# Fitting a minibinder to Omega-protein

A phenylalanine sits on a loop of this Omega-protein from Gammaproteobacteria, next to a proline and close to several arginines. It offers a hydrophobic foothold in a largely positive site, here approached by a helical minibinder of 65 residues. All structures and binding effects described here are inferred by computation, not observed.

Target sequence: MDPVQMPELICETVEDHYVLRDGASGMFLAASKFPRNRETRAPYIEELLPHKSEIDPKYNFLMEAPLEDDAGNKTLVRFSRKTKEQYVQTEIDKKATGWKAYHEGGKWVVTKPEKKKAVKKKSPVKKKAKKKVAKKAARKTSVP

Starting binder: NGYYMNKRDKKIFKELMKIVDLAVKTGDKKLLRKLLDEFKKKNPDVENEKILANIDLLDDYIRKL

Structure prediction before any mutation:
């Protein structure tokens, strides 16, 4: 796949933009000024949509993935070297939420974390959800 | 574990970034190609996506020198 310029995607630490590339790990975003700017990240599915015509058709299945989890977090592309497959998940502050989806048999199958009482403080069932406990801020992934 | 880096991944990533540093300083294609190829052979089982992405980036950069 030829690199896809994404000038609307601004890098976080320096004045630069991202370019969509692919490789052994599937698709990823890299700083246009690499190696001077070494920022890289996974693309969000919604970021791919405006560039569909420039993206290799073998990646079209990713653009059919869910755009958000149940809480409204945006889905992003990930890669499993073990299975050599791309999948999607959501993250908050660069930490996986436990919500994932895999493309199996021509459709996206969602996996969610198991809902447990977050009794320990480790789970910041934080006030923000007030019901968080009220909202039951989803715990980790479901048991597979 | 996607882009999260455990201790081993951080060590491997640091070694890769030293090759990137050298690429910026010297532009010596033959030396850089040798170092990257040796790095890949030393780390055949890396699963971390950030490391994998940067291997591909550096590989392309060296090819264009």
């Amino acid at each position: 796949m030829d690199p896809v310029q994404m000038p609307e995607l601004i890098c976080e630490t320096v004045e630069d933009h991202y370019v969509l590339r692919d490789g052994a790990s599937g698709m990823f975003l890299a700083a246009s000024k690499f190696p001077r700017n070494r920022e890289t990240r996974a693309p969000y599915i919604e970021e791919l949509l405006p560039h569909k015509s420039e993206i290799d058709p073998k990646y079209n299945f990713l653009m059919e993935a869910p755009l958000e989890d149940d809480a409204g977090n945006k889905t992003l592309v990930r890669f499993s070297r073990k299975t050599k497959e791309q999948y999607v998940q959501t993250e908050i502050d660069k930490k996986a939420t436990g919500w994932k989806a895999y493309h199996e048999g021509g459709k996206w199958v969602v996996t969610k974390p198991e809902k447990k009482k977050a009794v320990k403080k480790k789970s910041p069932v934080k006030k923000k959800a007030k019901k968080k406990v009220a909202k039951k801020a989803a715990r980790k992934t479901s048991v597979p | 574990n996607g882009y999260y880096m455990n201790k081993r991944d951080k060590k491997i990533f640091k070694e890769l970034m030293k090759i990137v540093d050298l690429a910026v300083k010297t532009g010596d294609k033959k030396l850089l190609r040798k170092l990257l190829d040796e790095f890949k052979k030393k780390n055949p089982d890396v699963e971390n996506e950030k490391i994998l992405a940067n291997i591909d980036l550096l590989d392309d950069y060296i090819r264009k020198l």

Each variant is compared with the parent sequence, the best design up to that point. Edited residues always belong to the binder, and the residues they contact belong to the target. Because edits come in groups, explanations are inferences.

## The Phe34 loop and neighbouring strands

The first variant changes Gly2 to Asn, Val24 to Glu and Asn54 to Gln. Val24, in the first helix, rests against target Pro35, while Gly2 grazes Arg78 and Asn54 grazes Phe34 and Thr40. The modelled interface improves, and this becomes the parent sequence. Glu24 keeps Pro35, reaches Arg36 and forms a salt bridge with Arg38, while the longer Gln54 hydrogen-bonds to the Arg38 backbone. Either could contribute, whereas Asn2 has no steady partner.

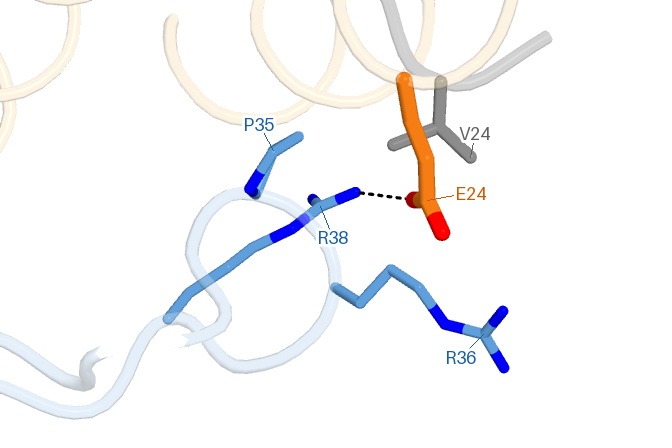
Val24 to Glu beside target Pro35, Arg36 and Arg38, with the old side chain gray, the new one orange and target residues blue. In every panel, a dashed line is a polar contact in that particular model; only those that persist from model to model count as bonds in the text.

Next come Val20 to Ser, Glu49 to Arg and Tyr61 to Pro. Val20 and Tyr61 cover target Phe34 and Pro35; Glu49, in the third helix, pairs with Arg78 and hydrogen-bonds to the Phe79 backbone. The predicted effect is strongly negative. Arg49 sets positive charge against Arg78, Ser20 retains only Arg38, and Pro61 loses contact. Repulsion, lost packing and a helix-breaking proline may all contribute.

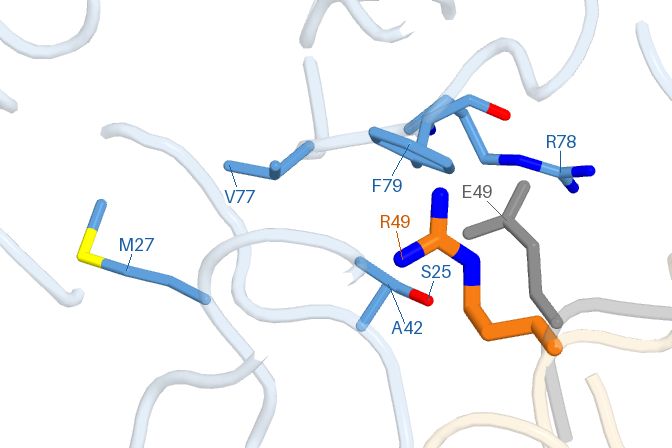
Glu49 to Arg near target Arg78 and Phe79.

Asp21 pairs with target Arg38, Ala53 lies against Phe28, and Lys64 sits near the like-charged Arg21. Changing Asp21 to Ser, Ala53 to Lys and Lys64 to Glu is predicted to be harmless, but the parent stays. Ser21 hydrogen-bonds to Arg38, Lys53 still meets Phe28, and Glu64 pairs with Arg21. A salt bridge gained may offset one lost.

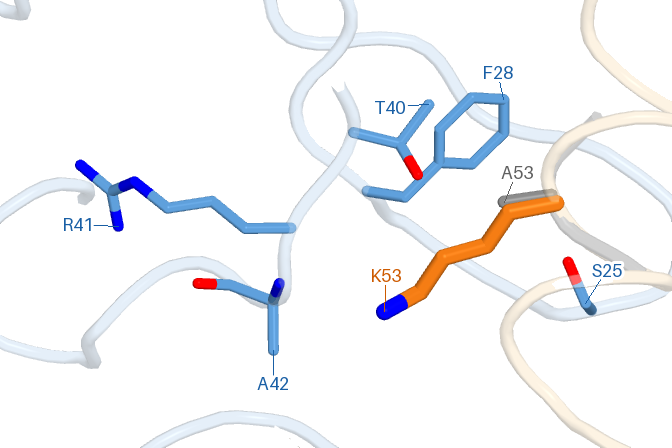
Ala53 to Lys beside target Phe28 and Thr40.

Another variant combines Lys40 to Met, Gln54 to Asn and Tyr61 to His. Lys40 has no steady partner, Gln54 bonds to the target's Arg38 backbone, and Tyr61 covers Phe34 and Pro35. The calculation disfavors it. His61 keeps its partners and Met40 finds none, so the clearest suspect is Asn54, apparently too short for the backbone bond.

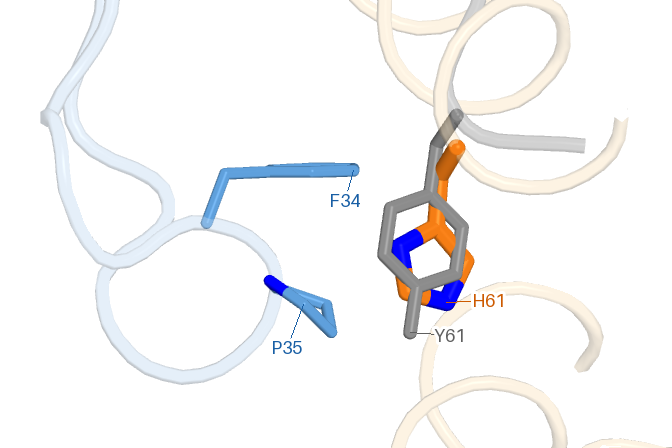
Tyr61 to His against target Phe34 and Pro35.

Asn2 to Gly, Val20 to Ile and Glu24 to Val alter an unengaged loop residue and two helix residues facing target Pro35 and Arg38. The modelled interface holds level, leaving the parent in place. Ile20 meets Phe34 and Arg38, and Val24 retains only Pro35. The Glu24 salt bridge therefore looks dispensable in this combination.

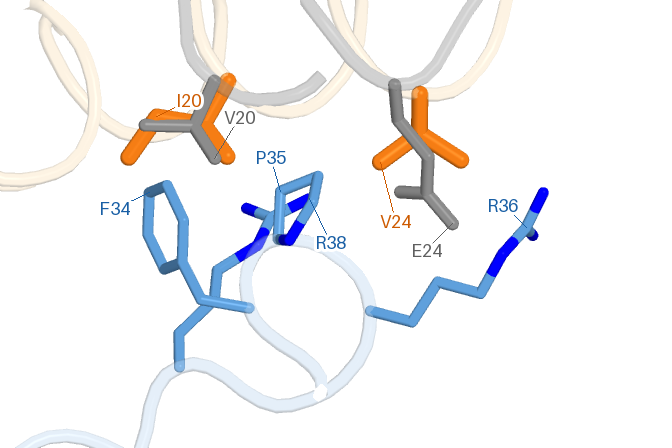
Val20 to Ile and Glu24 to Val near target Phe34, Pro35 and Arg38.

Tyr3 leans on target Arg78, Val20 on the Phe34 loop and Ala53 on Phe28. With Tyr3 to Leu, Val20 to Ala and Ala53 to Gly, the predicted effect is neutral and the parent is kept. Leu3 and Gly53 only brush the target, while Ala20 and binder Met17 make backbone hydrogen bonds to Arg38, perhaps compensating for thinner packing.

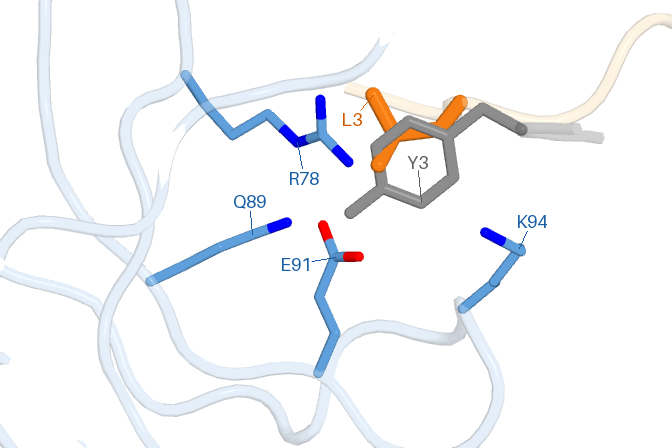
Tyr3 to Leu near target Arg78, Gln89 and Glu91.

The following edits are Glu24 to Ser, Glu47 to Arg and Leu52 to Phe. Glu24 pairs with target Arg38, Glu47 lies along Arg81, and Leu52 touches Ser25. Together they are expected to hurt. Ser24 keeps only Pro35, Arg47 hardly reaches Arg81, and Phe52 contacts Arg81 instead of Ser25. Losing two acids and adding a base probably suits this positive surface poorly.

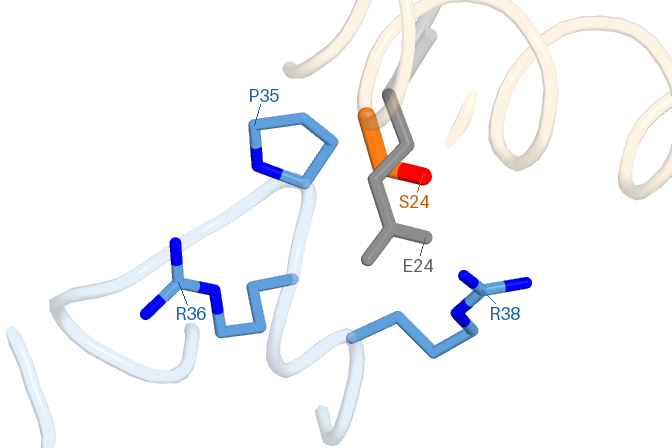
Glu24 to Ser beside target Pro35, Arg36 and Arg38.

Tyr4 to Phe, Glu24 to Asp and Leu57 to Val follow. Tyr4 skims target Lys94, Glu24 pairs with Arg38, and Leu57 nestles among Arg21, Phe28, Ala30 and Phe34. The calculation shows no preference, so the parent stands. Phe4 meets Lys95, Asp24 pairs with Arg36 instead, and Val57 keeps all of leucine's partners, suggesting that a smaller aliphatic group suffices.

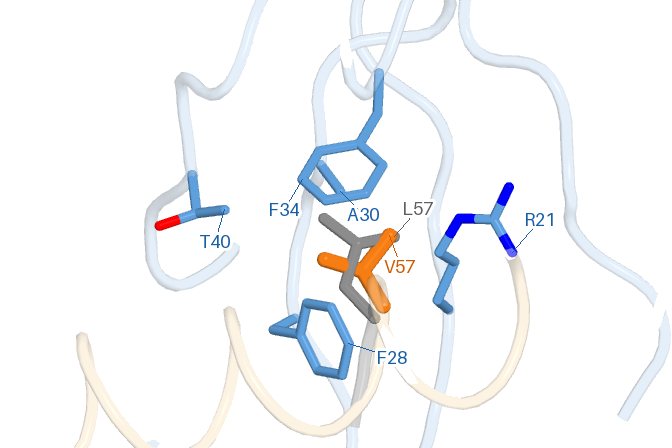
Leu57 to Val among target Arg21, Phe28, Ala30 and Phe34.

Tyr3 touches target Arg78, the Val46 backbone bonds to Arg81, and Ala53 faces Phe28. Changing Tyr3 to Phe, Val46 to Gln and Ala53 to Ile is predicted to be harmful. Phe3 moves to Lys94, Gln46 preserves the backbone bond, and Ile53 also reaches Thr40. Binder Glu49 loses Phe79, possibly because the branched isoleucine nudges their shared helix.

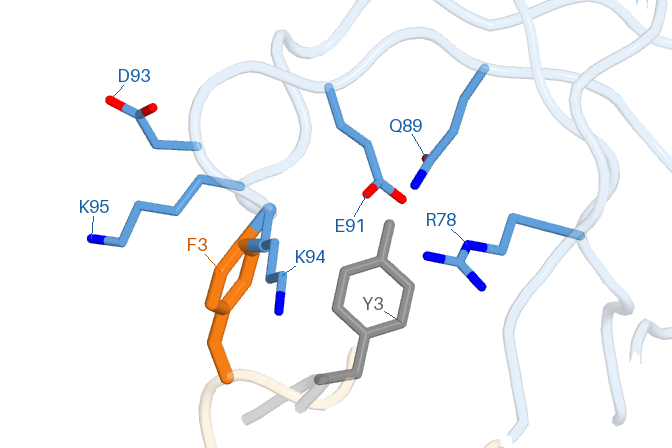
Tyr3 to Phe near target Arg78, Glu91 and Lys94.

Glu24 to Arg, Glu49 to Asp and Asp60 to Glu alter acids paired with target Arg38, Arg78 and Arg21, respectively. The modelled interface deteriorates. Arg24 faces a like charge, Asp49 keeps its polar bonds but loses packing, and Glu60 scarcely meets Arg21. Both charge and side-chain length may matter.

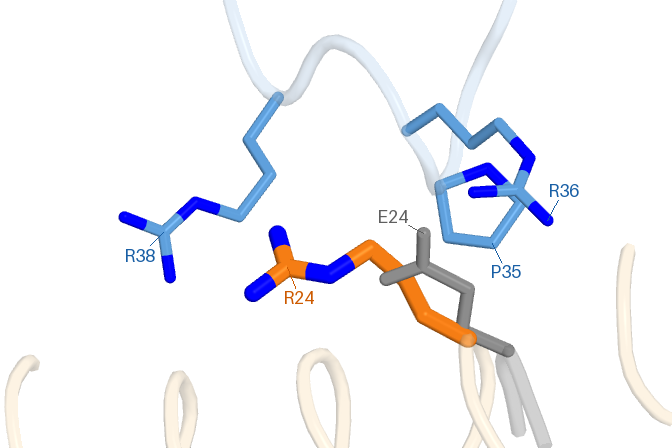
Glu24 to Arg beside target Pro35, Arg36 and Arg38.

## Around Arg78 and Arg81

Arg33 has no steady partner, Glu47 lies along target Arg81, and Lys50 grazes Thr40. The variant carrying Arg33 to Gln, Glu47 to Asp and Lys50 to Tyr is favored by the calculation and becomes the parent sequence. Asp47 forms salt bridges with Arg81 and Lys84, and Tyr50 hydrogen-bonds to Arg78. The binder also shifts, bringing its Tyr4 to Arg78, Glu91 and Lys94. Gln33 remains unengaged, though shedding positive charge may help.

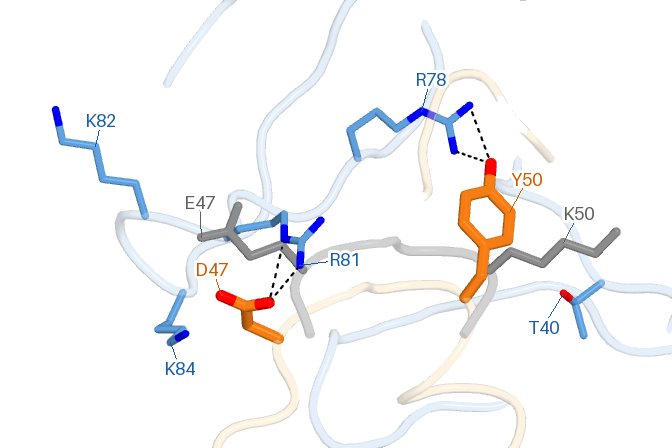
Glu47 to Asp and Lys50 to Tyr near target Arg78, Arg81 and Lys84.

Next are Asp47 to Gly, Glu49 to Trp and Leu58 to Phe. The acids hold target Arg81, Lys84 and Arg78, while Leu58 touches Phe34. The modelled interface deteriorates sharply. Phe58 keeps Phe34 and Trp49 spreads over Phe28, Arg41, Ala42, Arg78 and Phe79, but both acids' salt bridges vanish. Broad packing seems a poor substitute for charge pairing here.

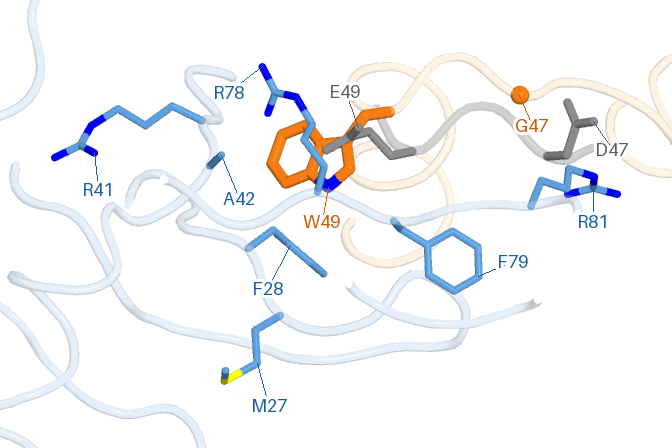
Glu49 to Trp and Asp47 to Gly near target Phe28, Arg78, Phe79 and Arg81.

## Both ends of the interface

Val20 to Thr, Glu24 to Val and Tyr61 to His all affect residues lining the target's Phe34 to Arg38 loop. The predicted effect is negligible, and the parent is retained. Packing partners persist, although the salt bridge from position 24 disappears. His61 appears tolerable, which adds to the suspicion that Asn54 was the problem when the two appeared together.

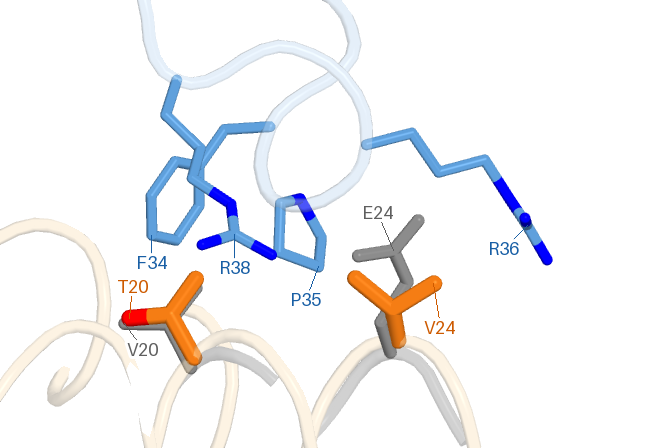
Glu24 to Val and Val20 to Thr beside target Phe34, Pro35 and Arg38.

Asp9 pairs with target Arg81, Asn48 brushes it, and Pro44 has no steady contact. Asp9 to Glu, Pro44 to Lys and Asn48 to His are together expected to help, giving a new parent sequence. Glu9 keeps the salt bridge, His48 settles against Arg81, and Lys44 stays free. Binder Tyr4 gives up its hydrogen bonds as Asn2 bonds to Gln89 and Tyr3 to Arg78. The gain could come from either region.

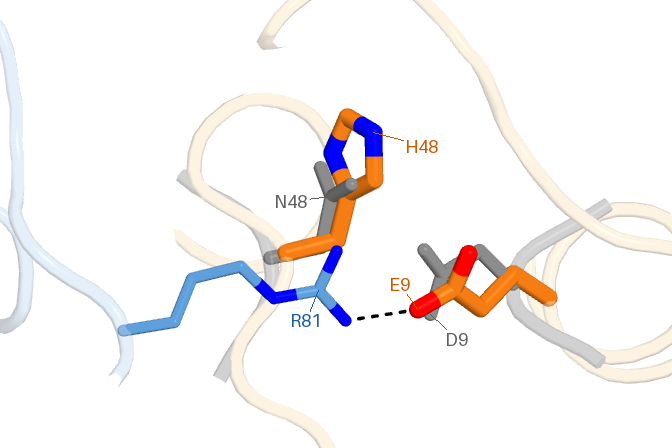
Asp9 to Glu and Asn48 to His around target Arg81.

Asn2 now touches target Arg78 and Gln89, Tyr50 bonds to Arg78, and Leu52 covers Ala24, Ser25 and Phe79. For Asn2 to Gly, Tyr50 to Lys and Leu52 to Gln, the predicted effect is negative. Gly2 and Lys50 lose their hydrogen bonds, Gln52 loses Phe79, and binder Tyr3 releases Glu91 and its bond to Arg78. The network around Arg78 seems to loosen.

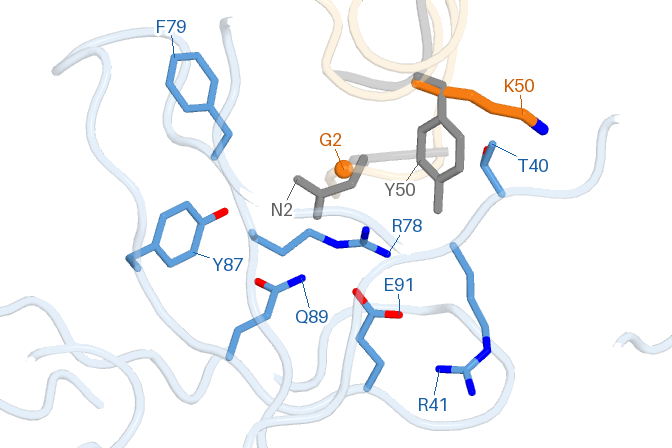
Asn2 to Gly and Tyr50 to Lys near target Thr40, Arg78 and Gln89.

Another variant takes Glu9 to Asp, Glu24 to Pro and Asp47 to Asn. These acids pair with target Arg81, with Arg38, and with both Arg81 and Lys84, respectively. It is strongly disfavored by the calculation. Asp9 keeps its salt bridge, but neutral Asn47 manages only a hydrogen bond and packing with Arg81. Pro24 retains Pro35 and Arg36 yet may distort its helix, compounding the lost charge.

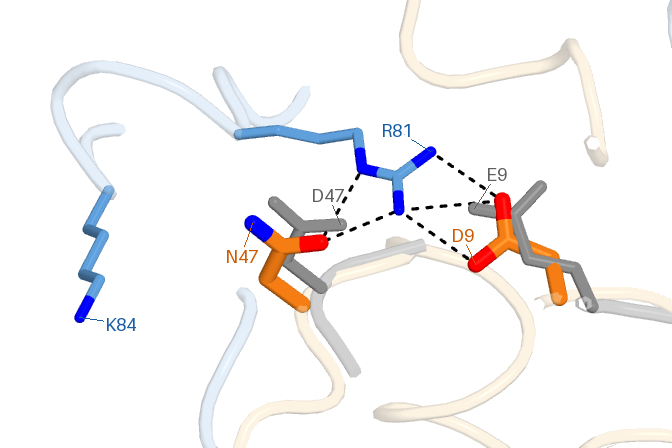
Asp47 to Asn and Glu9 to Asp near target Arg81 and Lys84.

## The third helix and its approach loop

Glu49 pairs with target Arg78, Asp56 bonds to the Ala24 backbone, and Leu57 meets Arg21, Ala30 and Phe34. Glu49 to Gln, Asp56 to Glu and Leu57 to Phe are expected to hurt considerably. Gln49 keeps Phe79 but loses the salt bridge, and Glu56 loses the backbone bond. Phe57 adds bulk without new partners, though the missing polar bonds offer the simpler explanation.

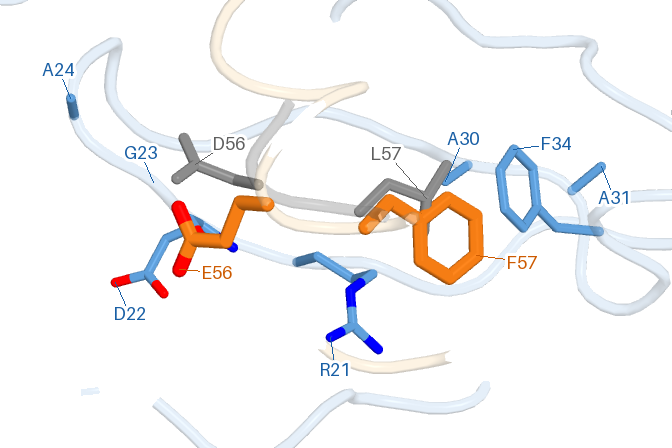
Leu57 to Phe and Asp56 to Glu near target Arg21, Ala24, Ala30 and Phe34.

Asp47 to Glu and Asp56 to Glu are joined by Tyr61 to His. The aspartates engage target Arg81, Lys84 and the Ala24 backbone, while Tyr61 covers Phe34 and Pro35. The calculation disfavors this combination. His61 keeps its contacts, but Glu47 forfeits the Arg81 salt bridge and Glu56 the Ala24 bond. With charge unchanged, the longer acids probably fit less well.

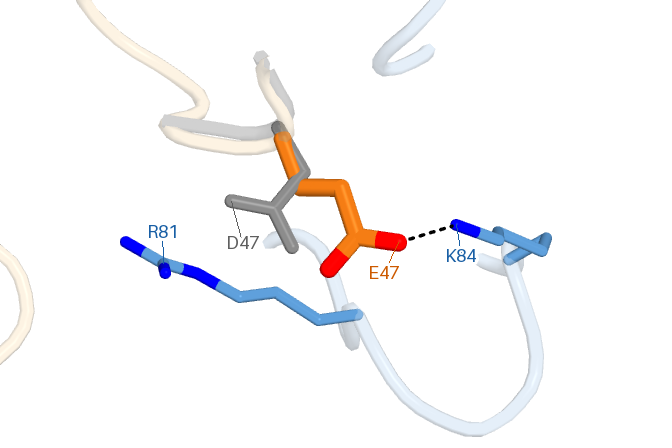
Asp47 to Glu beside target Arg81 and Lys84.

Glu49 to Tyr, Ala53 to Met and Leu58 to Trp enlarge residues facing target Arg78 and Phe79, Phe28, and Phe34, respectively. The predicted effect is severely negative. Tyr49 bonds to the Met27 backbone, Met53 reaches Thr40 and Arg41, and Trp58 extends to Pro35 and Arg38. However, the binder shifts, the Arg78 salt bridge disappears, and binder Tyr3 loses its hydrogen bonds. The added bulk may displace better interactions.

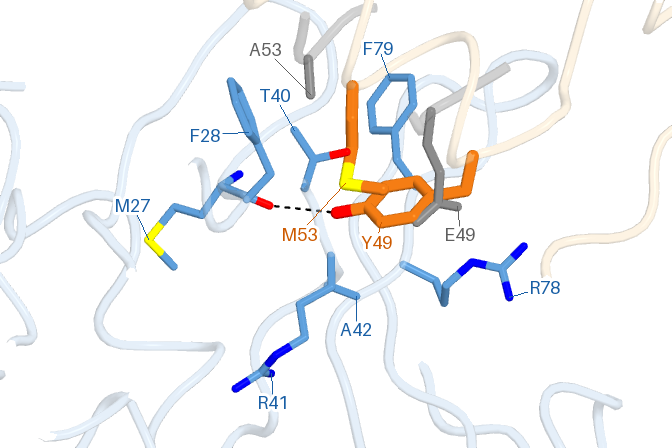
Glu49 to Tyr and Ala53 to Met near target Phe28, Thr40, Arg78 and Phe79.

## What the site asks of a binder

The best design is the parent sequence that gained Glu9, Lys44 and His48. Its interface is confidently modelled, and the calculation favors it over the start by a wide margin.

Final binder: NNYYMNKREKKIFKELMKIVDLAEKTGDKKLLQKLLDEFKKKNKDVDHEYILAQIDLLDDYIRKL

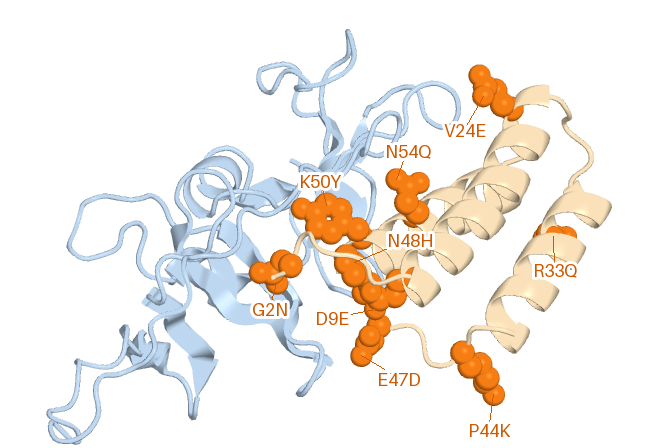
The final complex, with the target pale blue, the binder pale orange and side chains that differ from the start as orange spheres.

The predictions favor well-placed acids against the target's basic residues, especially binder Glu49 at Arg78 and Asp47 at Arg81 and Lys84. Every variant replacing either fares worse, although other edits always come along. Binder Glu9, Asp21, Glu24 and Asp60 add further salt bridges, of which those from positions 21 and 24 appear negotiable.

They also favor hydrogen-bonding groups of suitable reach: binder Gln54 and Asp56 for the target's Arg38 and Ala24 backbones, and Asn2, Tyr3 and Tyr50 around Arg78, Gln89 and Glu91. The target's Phe28, Phe34 and Pro35 suit modest nonpolar side chains at binder positions 20, 53, 57 and 58, with a ring at 61, while Leu52 covers Phe79.

The predictions argue against positive charge facing the target's arginines at binder positions 24, 47 and 49, against prolines within helices, and against bulky replacements that gain packing at the expense of salt bridges.